# Designing a Minibinder for UPF0122 Protein CLOST_1581

Our target is UPF0122 protein CLOST_1581, from Bacillota; the chain we use may be one domain of it. Every structure and every binding verdict you hear is computed, resting on a modeled interface rather than a bench measurement, so whether any of these designs really binds is unknown.

The target sequence: MELKKIVEIAQLLDLYGNLLTKKQKDVMEQYYNEDLSLSEISENLEISRQAIYDTIKRSEKLLYQYEEQLKFNDLILQKKHDFKNLINGLENLKTSIMSKDEVKMLTKINELIDYCKELSE

The starting design, a 70-residue minibinder: MYELRKEARRYREAGIVGEEFQRVLVGILRRMRARAIAAGDKRRTRVANAFLSHVKKDPQEVYELIMQYV

In silico complex, binder last:
Amino acid sequence: MELKKIVEIAQLLDLYGNLLTKKQKDVMEQYYNEDLSLSEISENLEISRQAIYDTIKRSEKLLYQYEEQLKFNDLILQKKHDFKNLINGLENLKTSIMSKDEVKMLTKINELIDYCKELSE
Amino acid sequence: MYELRKEARRYREAGIVGEEFQRVLVGILRRMRARAIAAGDKRRTRVANAFLSHVKKDPQEVYELIMQYV
């Protein structure tokens, strides 16, 4: 299984797992959280391996569909990116302060203010 | 998790590459896993294990996903 898919599904389960049916959530948690095989889940729930596989595939599709409509994971990732940029700007401002370059300090402060205004829109 | 991402980035920016960087990532991932286990977070434990199983094959992908999602 692709590493990116494992990571993505974990994030989507955090956001949308409660929108799945109880059966879908149980199957997905055993598969993605407990790392159980289809055979092991089949034994635990007394459902055929094919039905477990179909449930996983449908549940994955639903999670991606919820994200496509709601975009909550995209928002979280965008916020992380925005804070990374802000932190980098603040680090550069610290460098200007250490050099005692008042023109650079004010320029960077104004850039950070403008950036924050842009993020708030 | 911020401190673990910051640690990984510092090693990369210091020019640590190859097997040494792989060992750095493994150390960070093992600490991430230990924290998830202590918190009872089975989902994050599974994610850490998936990272550990992939780090030798593609440490760049592991690094990028840590920076993006963790």

In the model, the binder's helix 3 brings a row of positive charge to the target. Binder K42 pairs with target E34, R43 and R44 with D14, and R46 with D35. R43 also packs on A10, L13 and N33. Further along, the binder's A50 rests on I6, F51 covers L3 and V7, and H54 sits against L3. Helix 4 adds L65, over L3 and K4, and Y69, over V7 and L77. On helix 1, the binder's R5 lies near target K80, two positive charges close together.

We take the mutants one at a time, each compared with the current lead. Guess before you listen on.

## 1. L65Y

The first edit is on helix 4 of the binder. L65 is a greasy side chain resting on target residues L3 and K4, and tyrosine is larger, with an aromatic ring and a hydroxyl.

With L65Y introduced, the predicted affinity of the binder for the target falls. The starting design stays the lead. The model doesn't place this mutant reliably, so the contacts can't tell us why.

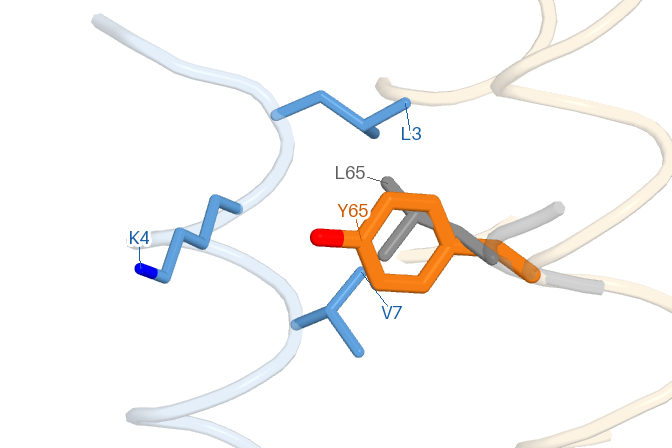
L65Y in close-up, with the old side chain gray, the new one orange and target residues L3, K4 and V7 blue. Here and below, any dashes link polar atoms that lie close in one sampled model; the description keeps to bonds found in a majority of the models.

## 2. R5M + Y69L

Two edits now. R5, on helix 1, sits near the like charge of target K80. Y69, on helix 4, packs on V7 and L77, while its backbone hydrogen-bonds to Q11 and K80.

Under R5M + Y69L, the interface with the target is predicted to become stronger, and this mutant becomes the current lead. L69 packs on V7 and Q11 and keeps the backbone bond to K80. M5 makes no steady contact, but Y2 now packs on K84, and the backbone of M67 bonds to K84. Relief of the repulsion at K80 may help, though the pair can't be split.

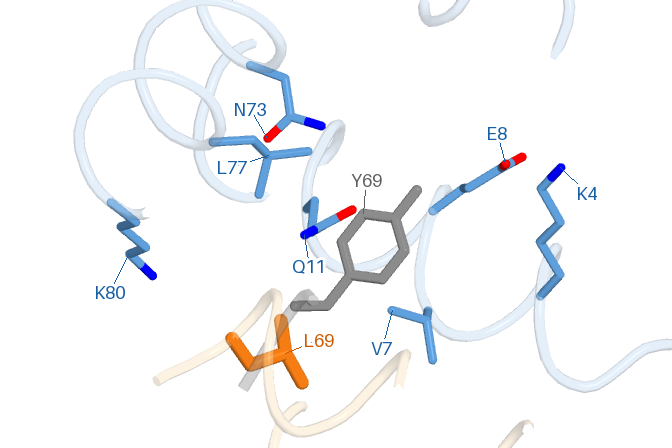
Y69L in close-up, with target residues K4, V7, E8, Q11, N73, L77 and K80.

## 3. L65Y + M67E

Back to helix 4. In the current lead L65 packs on L3, and M67 offers a backbone hydrogen bond to K84. The edits bring in a tyrosine and an acid.

From what the model says, L65Y + M67E likely diminishes binding, so the lead stands. Y65 actually reaches more of the target, touching L3, K4 and V7, and E67 keeps the backbone bond. Y2, however, no longer packs on K84. The listed contacts don't really account for the drop.

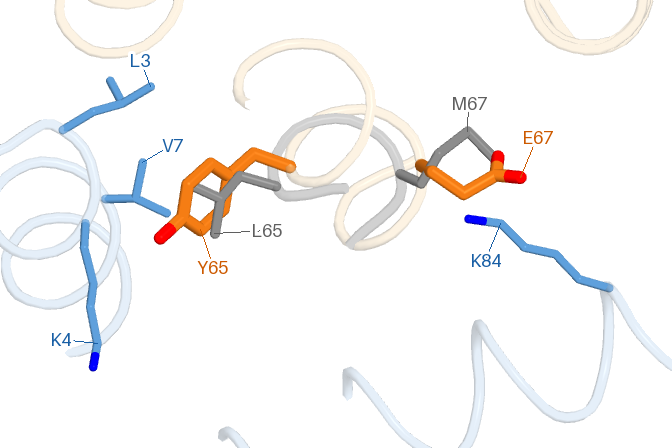
L65Y and M67E in close-up, with target residues L3, K4, V7 and K84.

## 4. R46E

On helix 3, R46 packs on N33 and D35 and forms a salt bridge with D35. Glutamate reverses its charge.

With R46E introduced, the predicted affinity falls sharply, and the lead is unchanged. There is no trustworthy pose to read, but the likely reason is simple: an acid now faces an acid, where a salt bridge used to be.

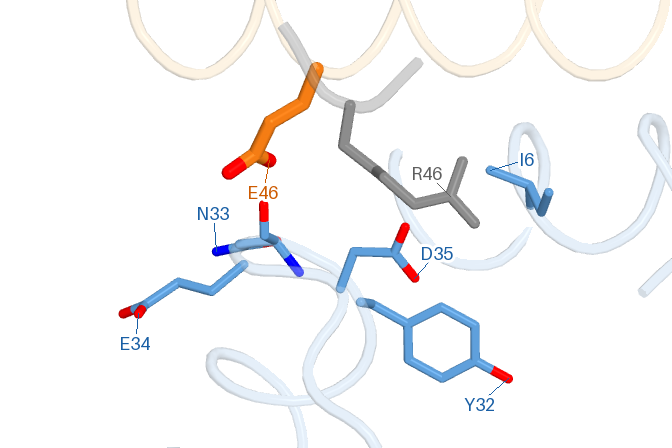
R46E laid onto the earlier design's pose, with target residues I6, Y32, N33, E34 and D35.

## 5. A39T + V47Q + L65F + M67S

Four edits together. A39, on helix 2, has no steady contact with the target. V47, on helix 3, only grazes V7 and A10. L65 packs on L3, and M67 bonds to K84 through its backbone.

Under this combination, the interface is predicted to become much weaker, and we keep the lead. The modelled pose is too uncertain to interpret. Polar V47Q beside greasy V7 could contribute, but nothing here isolates one edit from the other three.

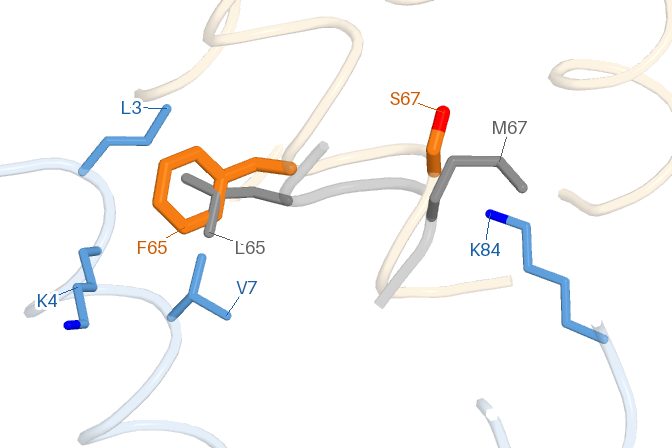
L65F and M67S in close-up, with target residues L3, K4, V7 and K84.

## 6. L69A

This edit tests a residue that arrived with the current lead. L69 packs on V7 and Q11, and its backbone bonds to K80. Alanine cuts the side chain down to a stub.

From what the model says, L69A likely diminishes binding; the lead stays. The backbone bond to K80 survives, but the packing on V7 and Q11 disappears, and R46 also stops packing on N33. Lost side-chain bulk is the probable cause.

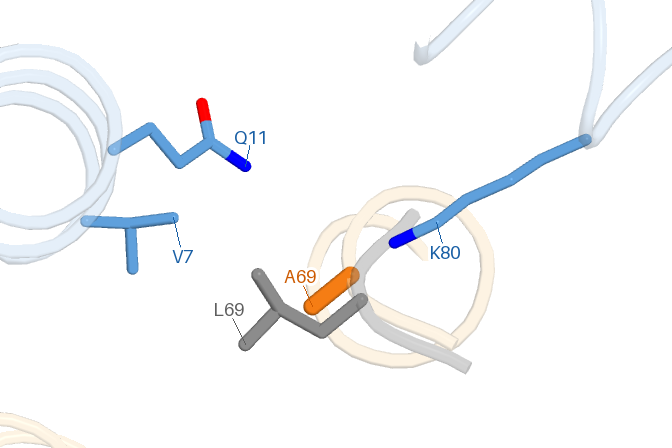
L69A in close-up, with target residues V7, Q11 and K80.

## 7. H54I

H54, on helix 3, packs on target L3. Isoleucine swaps a polar ring for a branched, greasy chain.

With H54I introduced, the predicted affinity falls steeply, and the lead is kept. On paper a greasy residue should suit leucine, so this is a useful surprise. The model gives no dependable pose for the mutant, and the contacts leave the result unexplained.

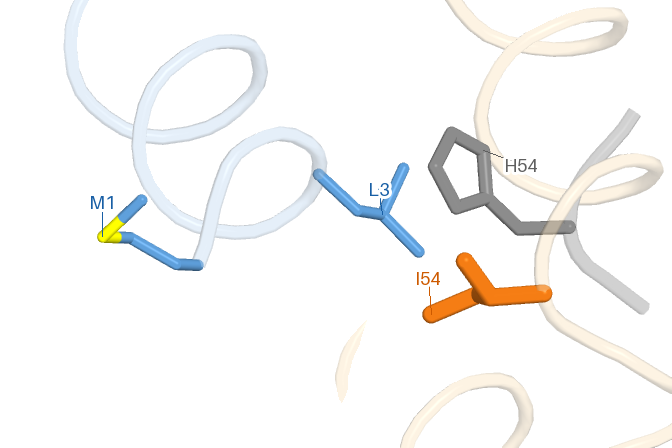
H54I in close-up, with target residues M1 and L3.

## 8. R43K + V62A

R43 is the busiest residue on helix 3: it packs on A10, L13 and N33, pairs with D14, and hydrogen-bonds to N33. V62, on helix 4, only brushes L3. Lysine keeps the positive charge, while alanine trims the valine.

Under R43K + V62A, the interface is predicted to become far weaker, so the lead holds. The new contacts can't be read with confidence. Lysine has fewer hydrogen-bonding groups than arginine, which may matter at so crowded a spot, though V62A shares the blame.

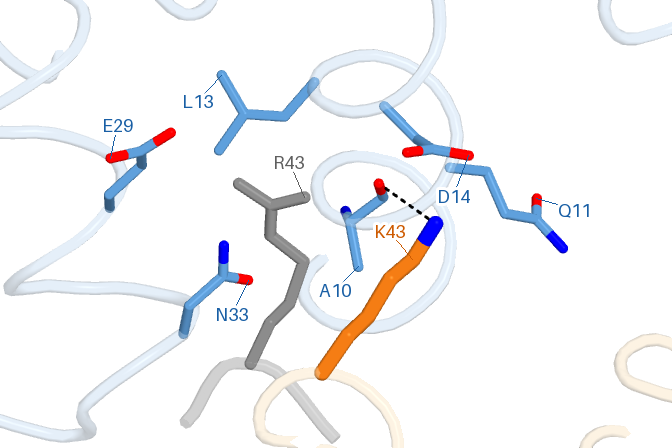
R43K in close-up, with target residues A10, Q11, L13, D14, E29 and N33.

## 9. R46T

We return to R46, with its packing on N33 and D35 and its salt bridge to D35. Threonine is short and uncharged.

From what the model says, R46T likely diminishes binding, and by a wide margin. The lead remains. The pose is again unreliable, but threonine has no charge to offer D35, so losing the salt bridge is a reasonable explanation.

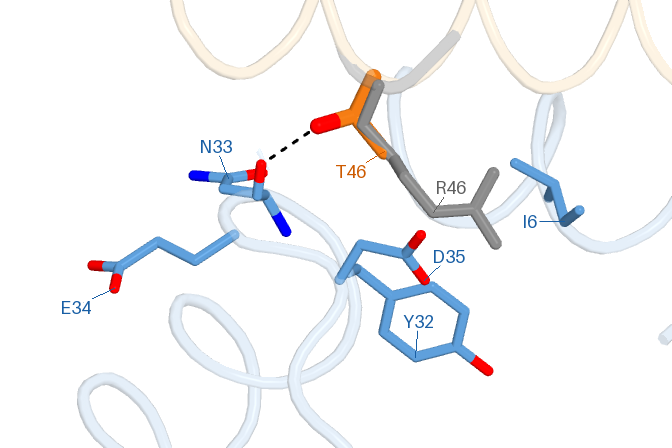
R46T in close-up, with target residues I6, Y32, N33, E34 and D35.

## 10. R44I + F51A + H54Q + E61V

Another group of four. R44 forms a salt bridge with D14, F51 packs on L3 and V7, H54 packs on L3, and E61, on helix 4, lightly meets L3 and K4.

With these edits introduced, the predicted affinity drops heavily, and the lead is retained. No firm pose comes back. The set gives up a charge facing D14 and an aromatic side chain over L3 and V7, and either loss could hurt; the combination can't say which does.

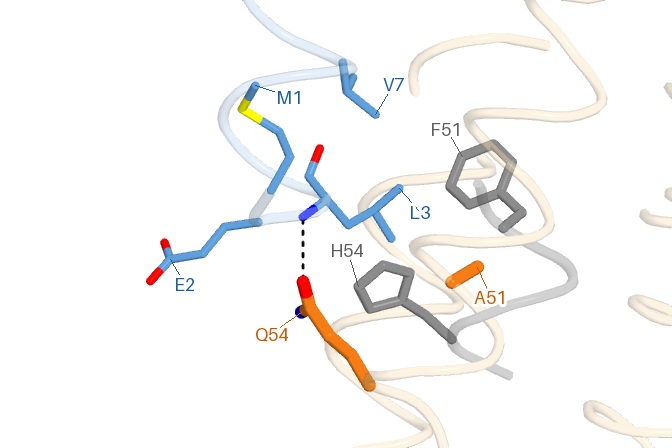
F51A and H54Q in close-up, with target residues M1, E2, L3 and V7.

## 11. F51M

Now F51 by itself, packed on L3 and V7. Methionine is still greasy, but it is slimmer and more flexible than phenylalanine.

Under F51M, the interface is predicted to become much stronger, and this mutant takes over as the current lead. M51 touches only L3, so the local contact shrinks. Elsewhere, Y2 hydrogen-bonds to E91 instead of packing on K84, R9 hydrogen-bonds to N88, and R46 reaches the backbone of Y32. Perhaps the less bulky side chain lets the binder settle better.

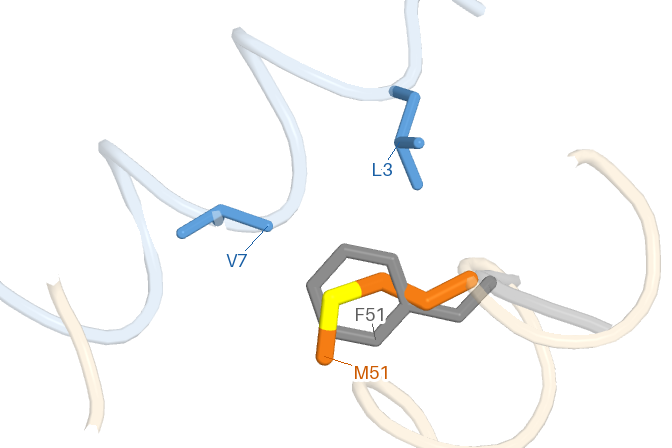
F51M in close-up, with target residues L3 and V7.

## 12. I16S + T45V

I16 lies in a loop, and T45 on helix 3. Neither has steady contact with the target. One edit adds polarity, the other removes it.

From what the model says, I16S + T45V likely has no effect on binding, and the lead doesn't change. S16 and V45 make no steady contacts either, which fits positions away from the interface.

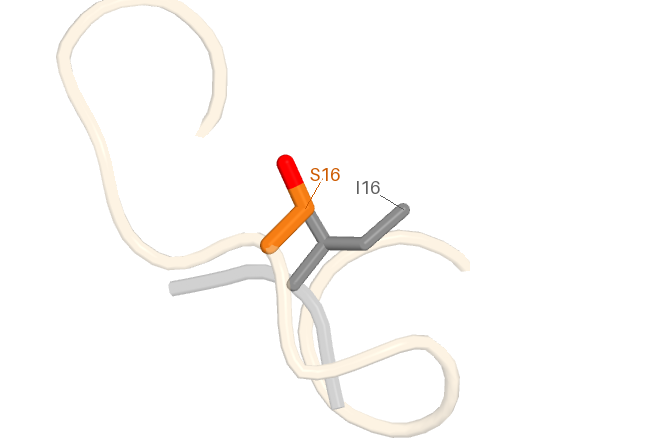
I16S in close-up, with no target residue close enough to be drawn.

## 13. M67F + Q68S

Two neighbors on helix 4. M67 bonds to K84 through its backbone. Q68 packs on L77 and makes a backbone bond to K80.

With M67F + Q68S introduced, the predicted affinity falls, so the lead stays. F67 keeps its bond and adds packing on K84. S68 has backbone bonds to Q11 and K80, but loses the packing on L77. Serine's short side chain may be the weakness, though the two edits aren't separated.

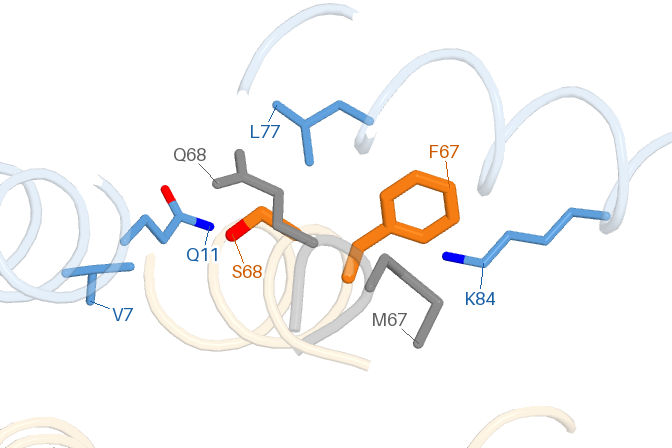
M67F and Q68S in close-up, with target residues V7, Q11, L77 and K84.

## 14. R46V + L65I

In the current lead, R46 packs on I6 and D35, pairs with D35, and hydrogen-bonds to the backbone of Y32. L65 packs on L3 and V7. Both edits bring in branched, greasy side chains.

Under R46V + L65I, the interface is predicted to become far weaker, and the lead stands. I65 holds the same neighbors as before, while V46 touches only N33. The missing charge opposite D35 is the likelier culprit. Contacts from R9, Q68 and L69 thin out too.

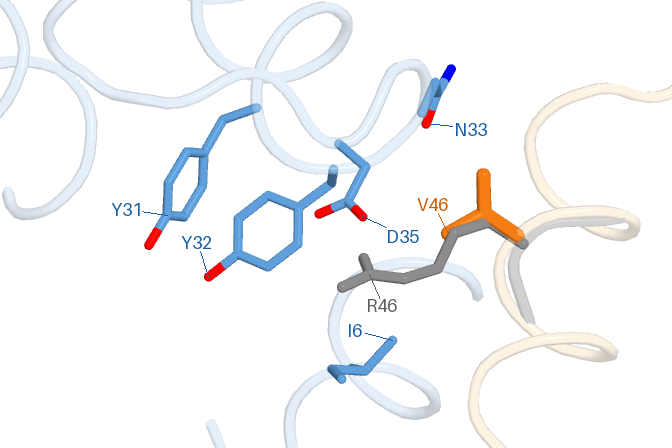
R46V in close-up, with target residues I6, Y31, Y32, N33 and D35.

## 15. K42R + E61A + L65K + V70M

K42 packs on and pairs with E34. E61 has light contact with L3 and K4, L65 packs on L3 and V7, and V70, near the end of the chain, skims K80 and K84.

From what the model says, this combination likely diminishes binding severely, and the lead is unchanged. The pose can't be trusted. L65K would place a positive charge near target K4, a plausible problem, but one of four changes.

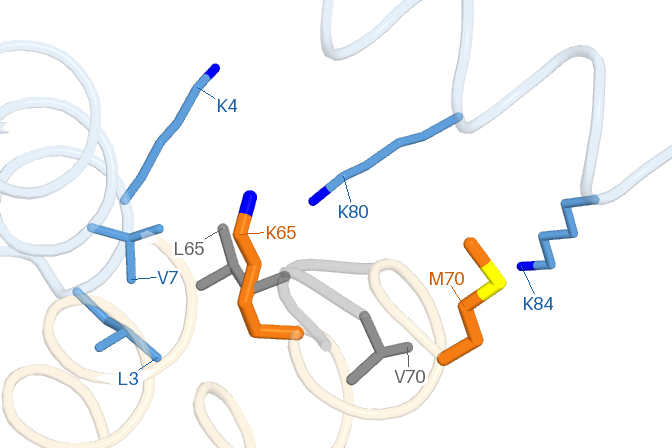
L65K and V70M in close-up, with target residues L3, K4, V7, K80 and K84.

## 16. K42R + Q68S

K42 again, with its salt bridge to E34, alongside Q68, which packs on L77 and makes a backbone bond to K80.

With K42R + Q68S introduced, the predicted affinity falls, and we hold on to the lead. R42 reproduces both contacts with E34. S68 loses L77 and gains a backbone bond to Q11. R46 also loses its bond to Y32, and A50 its packing on I6. The shortened residue 68 is the more natural suspect, not a proven one.

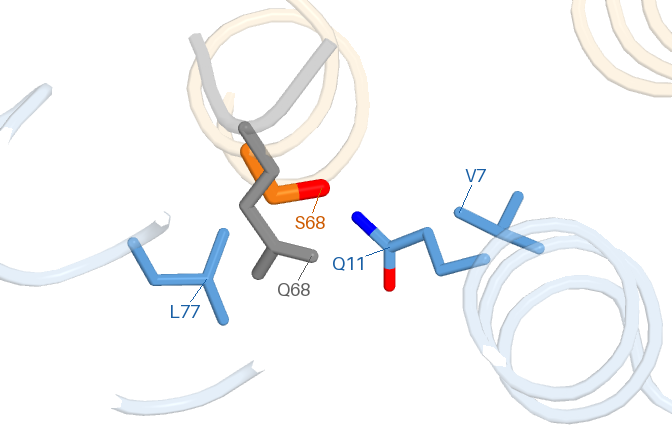
Q68S in close-up, with target residues V7, Q11 and L77.

## 17. V17S + A34E + E61Q + L65Y

V17, in a loop, and A34, on helix 2, have no steady target contact. E61 skims L3 and K4, and L65 packs on L3 and V7.

Under these four edits, the interface is predicted to become stronger, and this mutant becomes the current lead. Y65 packs on L3, K4 and V7, Q61 still skims L3, and Q68 gains a hydrogen bond to Q11. The larger aromatic side chain may help, but L65Y lost ground in two earlier backgrounds, so it can't take sole credit.

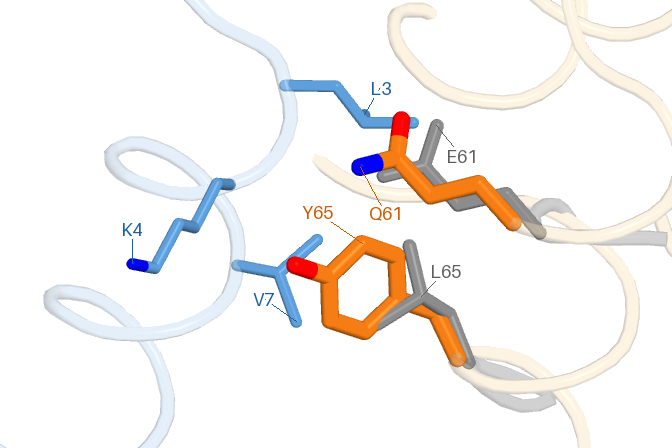
E61Q and L65Y in close-up, with target residues L3, K4 and V7.

## The final design

That last mutant is the overall best, with predicted binding far stronger than the starting design's.

The final sequence: MYELMKEARRYREAGISGEEFQRVLVGILRRMRERAIAAGDKRRTRVANAMLSHVKKDPQQVYEYIMQLV

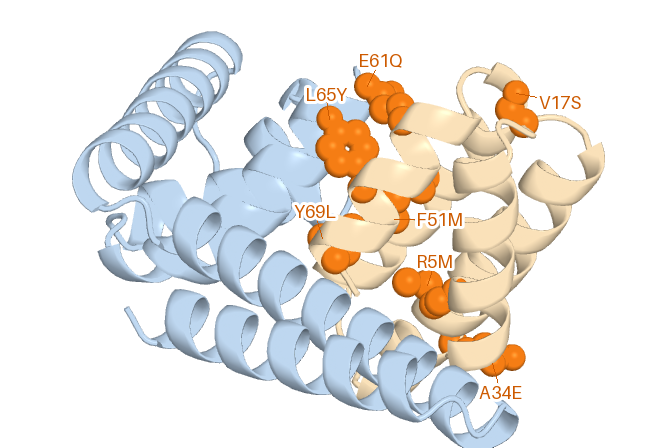
The whole final complex, target pale blue and binder pale orange, with side chains that differ from the start shown as orange spheres.

## What this target wants from a binder

The predictions favor arginines facing the target's acidic patch. Binder position 46 is the clearest case: glutamate and threonine each fail there alone, and valine fails alongside L65I. Keep arginine opposite D35. Arginine also looks best at 43, near D14, E29 and N33, and at 44, near D14, though those positions were tested only in combinations. At 42, a positive charge suits E34, and arginine preserves the lysine's contacts.

Around L3 and V7, fit matters more than sheer greasiness. Methionine at 51 is strongly favored over phenylalanine, and histidine at 54 over isoleucine. At 69, leucine is preferred to alanine, so keep some bulk over V7 and Q11. Position 65 depends on its surroundings: tyrosine appears in the best design, but not in every background.

At 68, glutamine is the safer choice, since both pairs containing serine lose its packing on L77 and score worse. Avoid acids facing D35, be wary of extra positive charge near K4 and K80, and don't expect much from edits that never meet the target.